# A minibinder against a Myxococcales carrier domain: residue replacements at the interface

The target is a carrier domain-containing protein from a Myxococcales bacterium. Carrier domains typically ferry reaction intermediates on a flexible arm attached to a conserved serine. All structures and binding effects below are computed from models, and none has been tested in experiment.

Target sequence: MPLKTGGGSSPERLAEIHSDLVMILRDHCELPGDWAPSTRLQADLGLDSMGLLNFALEVENHFQVFLNEPPDQPPETLREVAELVAQALDSLA

Starting design, a 67-residue minibinder: PPFYENATVEEMKEYVRENPPIDPLVMRYFYQGLKRDASEEEIEEFLEVLEETGNTEYYKLFKKRFQ

Modelled complex:
């Protein structure tokens, strides 16, 4: 029963997801850095359409979820990605 | 809306055969469609088309995710 939250993601879970996102960027996207949750995928990390595709695939593989945001409206920041991951994990129940 | 937002696997295969090289945004839409609607057999067919048409970077990315 641990980690079952009623209708939302805990700050602790989001922080754990964020830590994993930074690791994915370092290990699979060649973007090492101490990236904050406010870091913007395109403006700060420089991800273009191919980079966004690659990052999305690596995130989905790592967390074993599918992210279903529209491809032409990607999340702006790492925080938004973490929130999408949390929502997807909650949908798996 | 552009056809690739809701393309069938057969339409995706036809597009890839006719339009190399392929815009990564289009491939993100195809990826979403494969996740949502495609059978394992249909995914393998699409991967074969990527390989046959020389789209090796897309082939590697999709094969890694779907294997």
């Amino acid at each position: 029963m641990p980690l079952k939250t009623g209708g939302g993601s805990s700050p602790e879970r989001l922080a754990e997801i964020h830590s994993d996102l930074v690791m994915i960027l370092r290990d699979h996207c060649e973007l090492p850095g101490d990236w904050a949750p406010s870091t913007r995928l395109q403006a700060d990390l420089g991800l273009d359409s191919m980079g966004l595709l690659n990052f999305a695939l690596e995130v989905e593989n790592h967390f074993q979820v599918f992210l279903n945001e529209p491809p032409d409206q990607p999340p702006e920041t790492l925080r938004e990605v973490a929130e999408l991951v949390a929502q997807a994990l909650d949908s798996l129940a | 809306p552009p056809f690739y937002e809701n393309a069938t696997v057969e339409e995706m295969k036809e597009y890839v055969r006719e339009n190399p090289p392929i815009d990564p945004l289009v491939m993100r839409y195809f990826y979403q469609g494969l996740k949502r609607d495609a059978s394992e057999e249909e995914i393998e067919e699409f991967l074969e088309v990527l390989e046959e048409t020389g789209n090796t970077e897309y082939y590697k990315l999709f094969k890694k995710r779907f294997q």

The starting design meets the target with its second and fourth helices. On helix 2, binder P24 rests on target S49, L25 and Y29 lie near P71, and Q32 also touches P71. R28 covers L53 and P71 and pairs its charge with E69, while Y31 covers L57 and hydrogen-bonds to E60. On helix 4, Y58 and L61 cover L53, K64 forms a salt bridge with E58, and R65 forms one with E60. The target thus offers a greasy strip, M50, L53 and L57, edged by acidic residues. This design is the first reference.

## 1. R28K, Y58N and F62G

If R to K at position 28, Y to N at 58 and F to G at 62 were made together, binding would probably be compromised, so the reference stands. In the reference, R28 reaches L53, P71 and E69, Y58 covers M50 and L53, and F62 has no lasting target contact. The model does not place the variant reliably. Losing the aromatic ring at 58 may cost greasy contact, but the step cannot separate the three replacements.

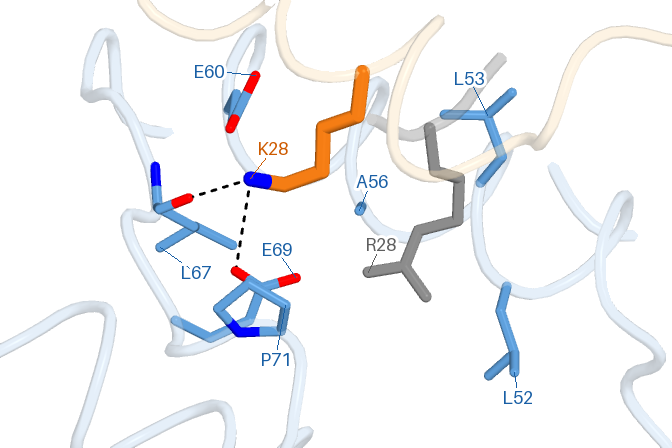
Close-up of R28K near target residues L53, E69 and P71, with the old side chain gray, the new one orange and the target's residues blue. The close-ups each come from a single predicted structure, whose polar contacts are dashed; a bond that most other predictions lack is treated as absent in the text.

## 2. R28Q, Y29F and Q32N

With R to Q at position 28, Y to F at 29 and Q to N at 32, the binder is predicted to hold the target about as firmly as before, and the reference is kept. Q28 still covers L53 and P71 but loses the salt bridge with E69. F29 stays against P71, whereas the shorter N32 only grazes P71 and E69. The retained contacts may be enough to offset the lost charge pair.

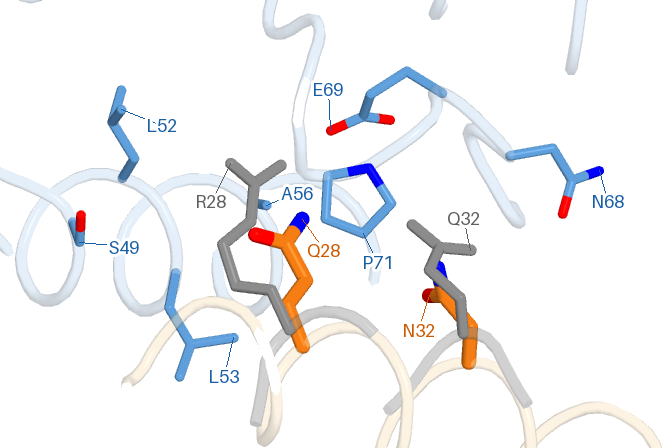
Close-up of R28Q and Q32N near target residues L53, E69 and P71.

## 3. M27Q and Q32L

Checked in silico, M to Q at position 27 with Q to L at 32 looks like a binder downgrade, and the reference is unchanged. Before the replacements, M27 lightly brushes target L53 and Q32 lies against P71. The variant has no dependable modelled pose, so its new contacts cannot be read. The contacts leave the cause open.

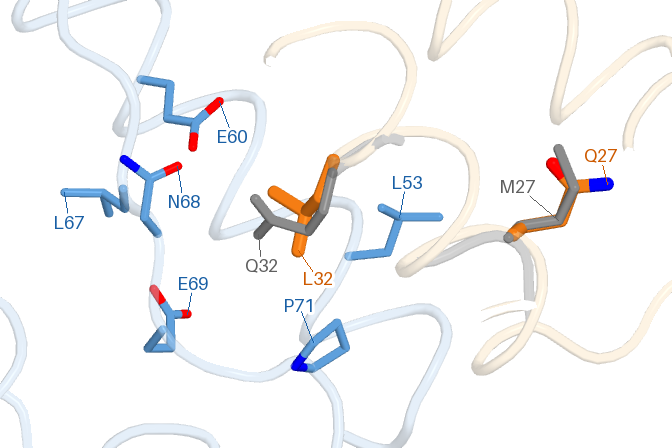
Close-up of M27Q and Q32L, laid onto the earlier design's pose, near target residues L53, E69 and P71.

## 4. Y31F

If Y to F at position 31 is engineered into this binder, the target is predicted to find it a far tighter partner. The replacement is carried forward in a new reference. Y31 covers L57 and hydrogen-bonds to E60; F31 keeps the first contact and gives up the second. Nearby, binder Q32 gains a hydrogen bond to the backbone of E69. The less polar ring probably suits the greasy surface of L57 better.

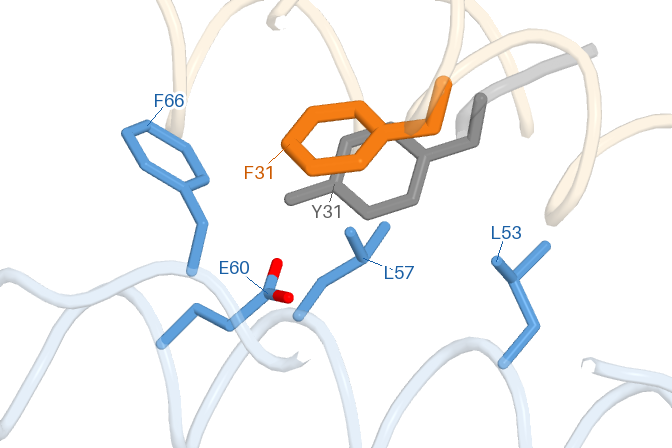
Close-up of Y31F near target residues L53, L57 and E60.

## 5. P24S, R28M and R65V

If P to S at position 24, R to M at 28 and R to V at 65 were made, binding would probably be badly compromised, and the reference stays. In it, P24 touches S49, M50 and L53, and R65 lies against N61. R28 covers L53, A56 and P71, forms salt bridges with E60 and E69, and hydrogen-bonds to the backbone of L67. No trustworthy pose emerges for the variant. Methionine cannot replace arginine's charge, which may contribute, though the three effects remain entangled.

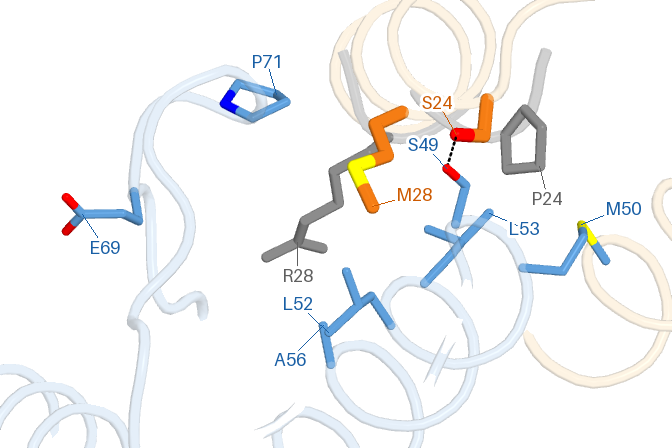
Close-up of P24S and R28M near target residues S49, M50, L53 and E69.

## 6. Q32R

With Q to R at position 32, the binder is predicted to hold the target much less firmly, and the reference is retained. Q32 touches P71 and hydrogen-bonds to the backbones of L67 and E69. R32 keeps only the L67 bond, adding a salt bridge with E60 and contact with F66. Elsewhere, R65 gains hydrogen bonds to N54, while P24 loses M50 and Y29 loses its bond to D72. The surrendered contacts may outweigh the new charge pair.

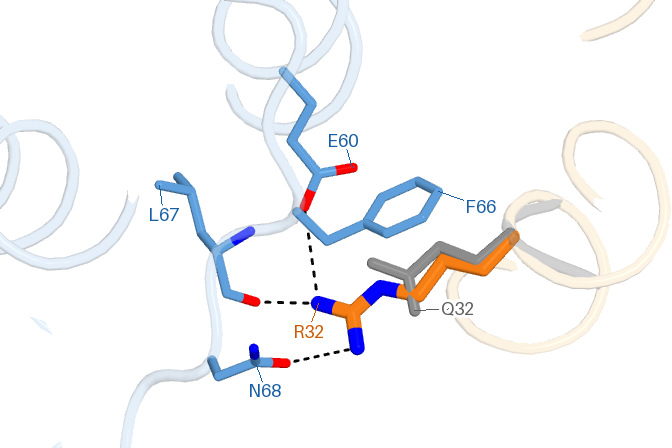
Close-up of Q32R, with the old binder laid onto the new pose, near target residues E60, F66 and L67.

## 7. R28H and Q32R

Checked in silico, R to H at position 28 with Q to R at 32 looks like a severe binder downgrade, so the reference does not change. H28 keeps only L53 from R28's broad set of contacts. R32 forms salt bridges with both E60 and E69 and bonds to the backbone of L67, but leaves P71. R65 also loses N61. The smaller histidine probably leaves part of arginine's former surface uncovered.

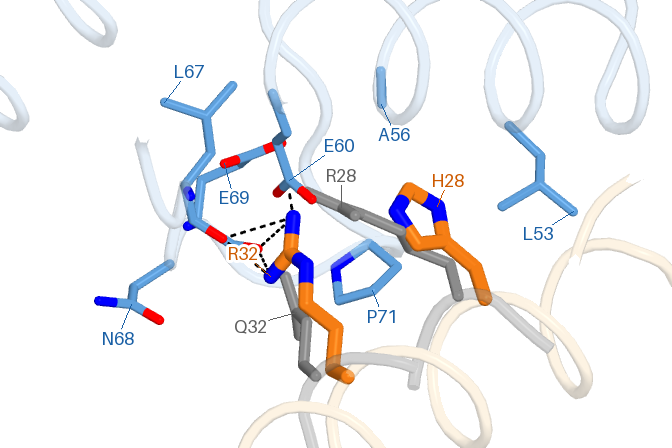
Close-up of R28H and Q32R near target residues L53, E60, L67 and E69.

## 8. Q32H and R65L

If Q to H at position 32 and R to L at 65 are engineered into this binder, the target is predicted to find it a largely unchanged partner; the reference holds. H32 turns to E60, with a hydrogen bond, and to F66. L65 trades N61 for L57 and E58. The pose shifts: R28 reaches L57, K35 bonds to N61 and K64 to the backbone of target H28, while P24 leaves S49 and M50, and L25 leaves P71. Gains and losses may roughly cancel.

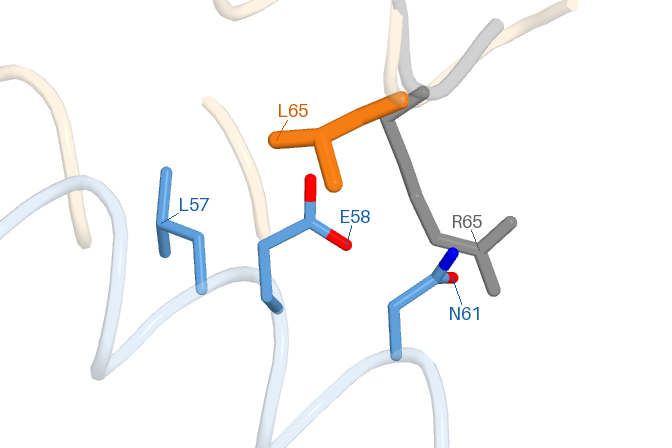
Close-up of R65L, with the old binder laid onto the new pose, near target residues L57, E58 and N61.

## 9. R28H and R65I

If R to H at position 28 and R to I at 65 were made, binding would probably be improved, and both pass into the new reference. H28 touches L53, L57 and E60 and hydrogen-bonds to E60, giving up R28's links to E69, L67, A56 and P71. I65 covers L57 and E58 while keeping N61. Q32 now bonds to E60, K35 to N61, and R36 meets F66; P24 loses S49, M50 and L53. Greasy isoleucine plausibly suits L57, but the credit is shared.

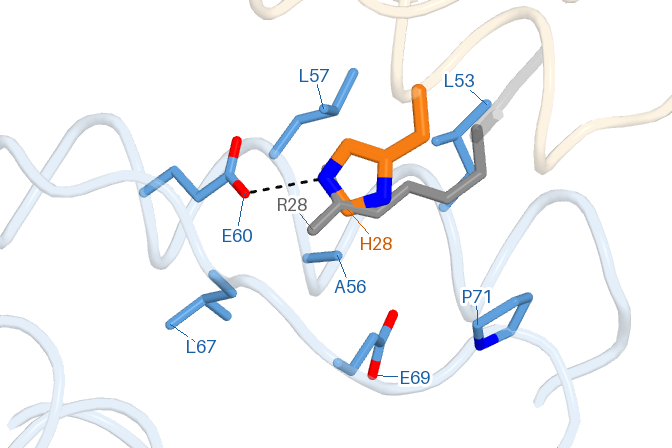
Close-up of R28H near target residues L53, L57, E60 and E69.

## 10. P24K and H28Y

With P to K at position 24 and H to Y at 28, the binder is predicted to hold the target far less firmly, and the reference remains. K24 touches S49, where P24 only skims S49 and L53. Y28 keeps all of H28's contacts and adds P71 and a hydrogen bond to the backbone of N68. These contacts do not explain the loss.

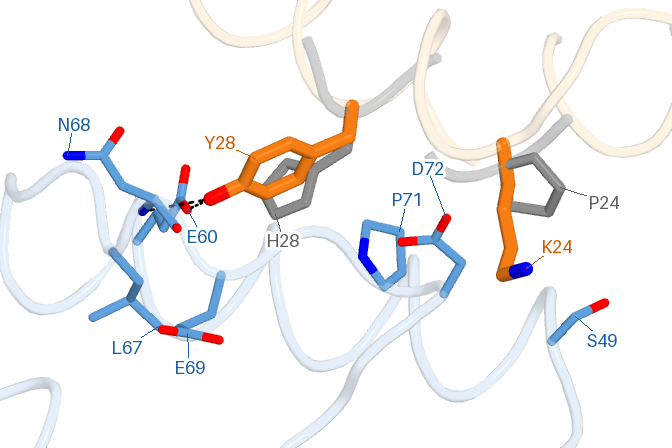
Close-up of P24K and H28Y near target residues S49, E60, N68 and P71.

## 11. Q32R, L47I and E51K

Checked in silico, Q to R at position 32, L to I at 47 and E to K at 51 together look like a binder upgrade, and all three enter the new reference. Q32 here already contacts E60, F66 and the backbone of L67. R32 keeps all three, turning the E60 hydrogen bond into a salt bridge, while R36 leaves F66. Positions 47 and 51, on helix 3, have no lasting target contact before or after. Arginine's charge plausibly suits acidic E60, though its share of the gain is not isolated.

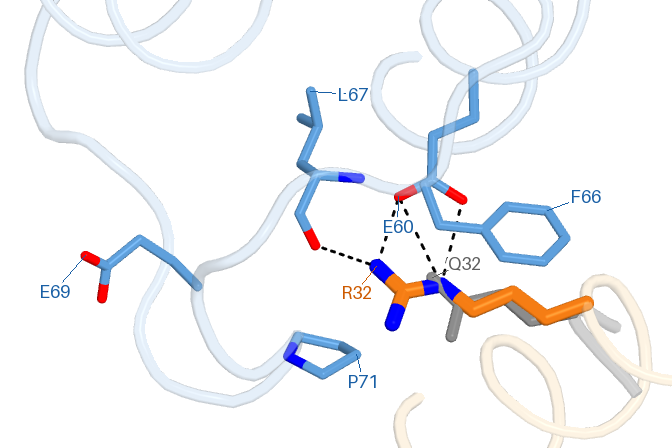
Close-up of Q32R near target residues E60, F66 and L67.

## 12. L25V and F31I

If L to V at position 25 and F to I at 31 are engineered into this binder, the target is predicted to find it a much looser partner, and the reference stays. V25 gains P71 and D72. I31 keeps L57 but loses N61, and H28 drops its contacts with L57 and E60. P24 regains S49 and M50, and Y29 bonds to D72. Isoleucine lacks phenylalanine's flat ring and may fill this spot less well, though the replacements are not separated.

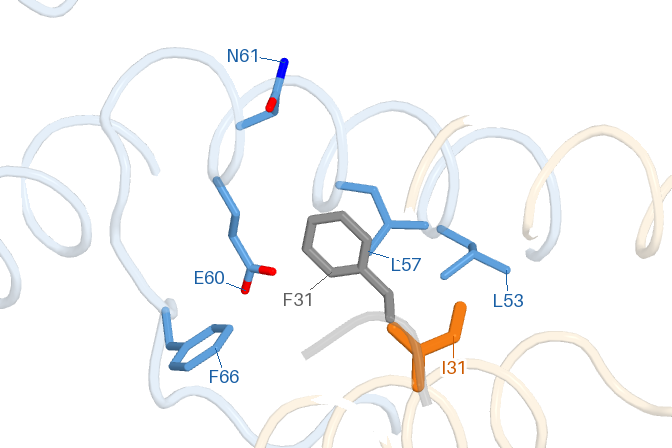
Close-up of F31I near target residues L53, L57, E60 and N61.

## 13. D37N

If D to N at position 37 were made, binding would probably be left almost untouched, and the reference is kept. The residue sits on helix 2 but has no lasting target contact in either form. Removing its negative charge therefore probably matters little to the interface.

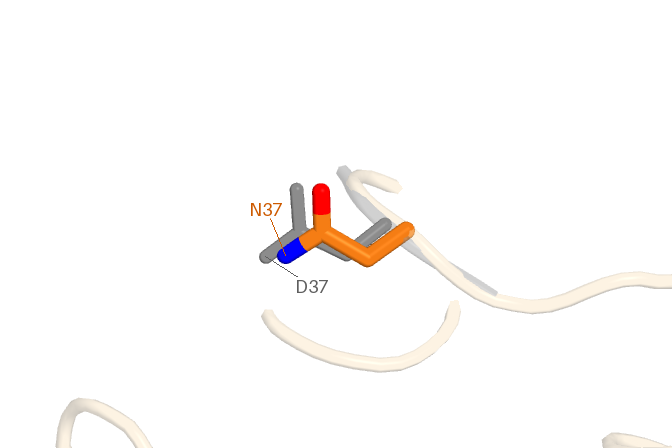
Close-up of D37N, with no target residue close enough to be drawn.

## 14. E57I, Y58L and I65K

With E to I at position 57, Y to L at 58 and I to K at 65, the binder is predicted to hold the target far less firmly, so the reference survives. In it, E57 just reaches M50, Y58 covers M50 and L53, and I65 lies against L57, E58 and N61. The variant's pose is too uncertain to read. Placing a charged lysine beside greasy L57 may hurt, but no single replacement can be blamed.

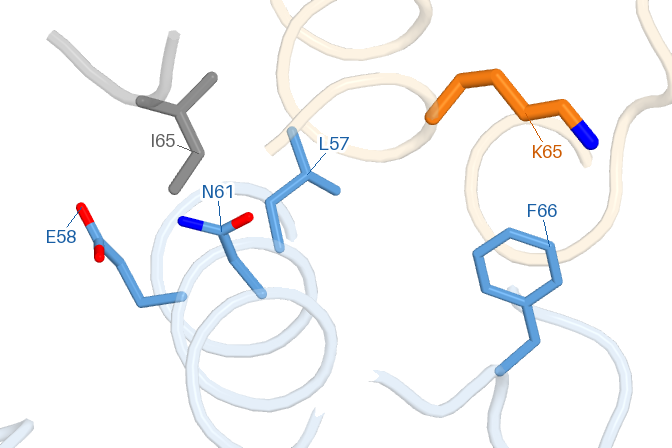
Close-up of I65K, laid onto the earlier design's pose, near target residues L57, E58 and N61.

## 15. L25E and G33N

Checked in silico, L to E at position 25 with G to N at 33 looks like a binder upgrade, and both are carried into the new reference. Both positions lie on helix 2, and neither has a lasting target contact before or after. The interface therefore does not explain the gain, nor show which replacement brings it.

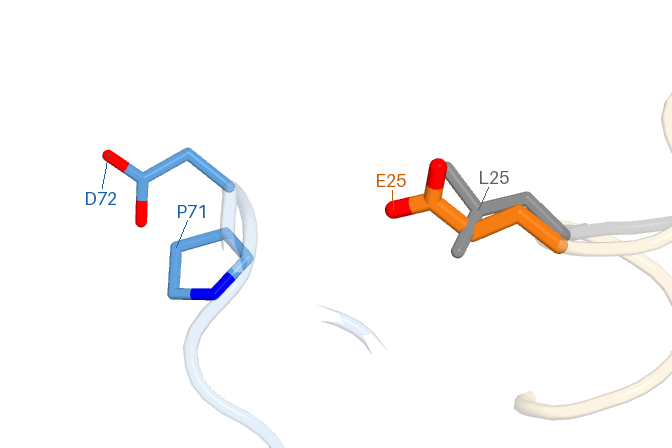
Close-up of L25E near target residues P71 and D72.

## 16. R32Y

If R to Y at position 32 is engineered into this binder, the target is predicted to find it a looser partner, and the reference stands. Y32 still meets E60 and F66, but a hydrogen bond replaces the salt bridge with E60, and a bond to the backbone of N68 replaces the one to L67. Neutral tyrosine cannot supply arginine's charge, a likely part of the cost.

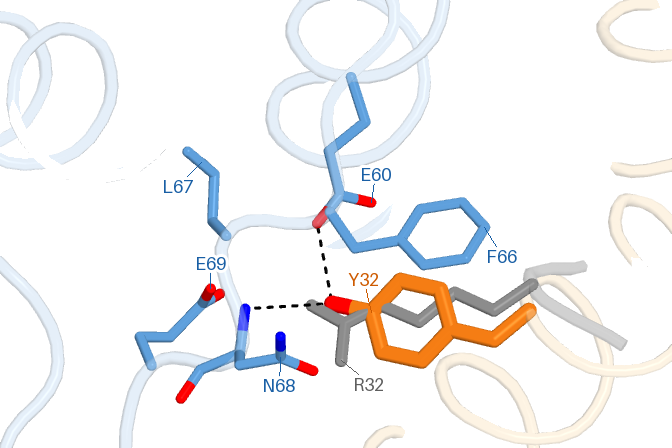
Close-up of R32Y near target residues E60, F66, L67 and N68.

## The best design and what the target wants

The overall best is the reference reached with L25E and G33N, which also carries R28H, Y31F, Q32R, L47I, E51K and R65I. It is predicted to bind far better than the starting design.

Final design: PPFYENATVEEMKEYVRENPPIDPEVMHYFFRNLKRDASEEEIEEFIEVLKETGNTEYYKLFKKIFQ

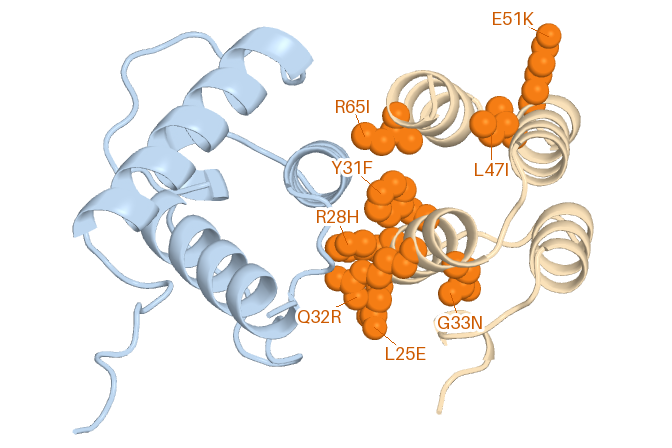
The whole final complex, with the target pale blue, the binder pale orange and the side chains that differ from the start shown as orange spheres.

The predictions favor a binder that covers the target's L53 and L57 with greasy side chains and meets its acidic rim with positive or hydrogen-bonding ones. Position 31 gives the clearest lesson: phenylalanine is favored over tyrosine, tested alone, and apparently over isoleucine, tested alongside L25V. Position 65 seems to want a greasy side chain long enough to reach L57. Isoleucine sits in an improved pair and leucine in a neutral one, while valine and lysine appear only in losing groups.

Position 32 depends on its surroundings. Arginine is unfavorable while R28 and R65 are present, and also beside H28 with R65 retained, yet it belongs to an improved group once both H28 and I65 are in place. There, tyrosine is weaker. Position 28 accepts histidine, which reaches L53, L57 and E60, but only in the right company.

Y58 covers M50 and L53, and both groups that replace it lose, so keeping it is prudent. The same caution applies to P24. K64, beside E58 and N54, and L61, over L53, L57 and N54, are never varied, so their importance is inferred from contacts alone. Away from the interface, the gain seen with L25E and G33N is a reminder that contacts do not account for everything. What to avoid, on these predictions, is trading away greasy cover at 31 or 65, or adding charge at 32 without regard to its neighbors.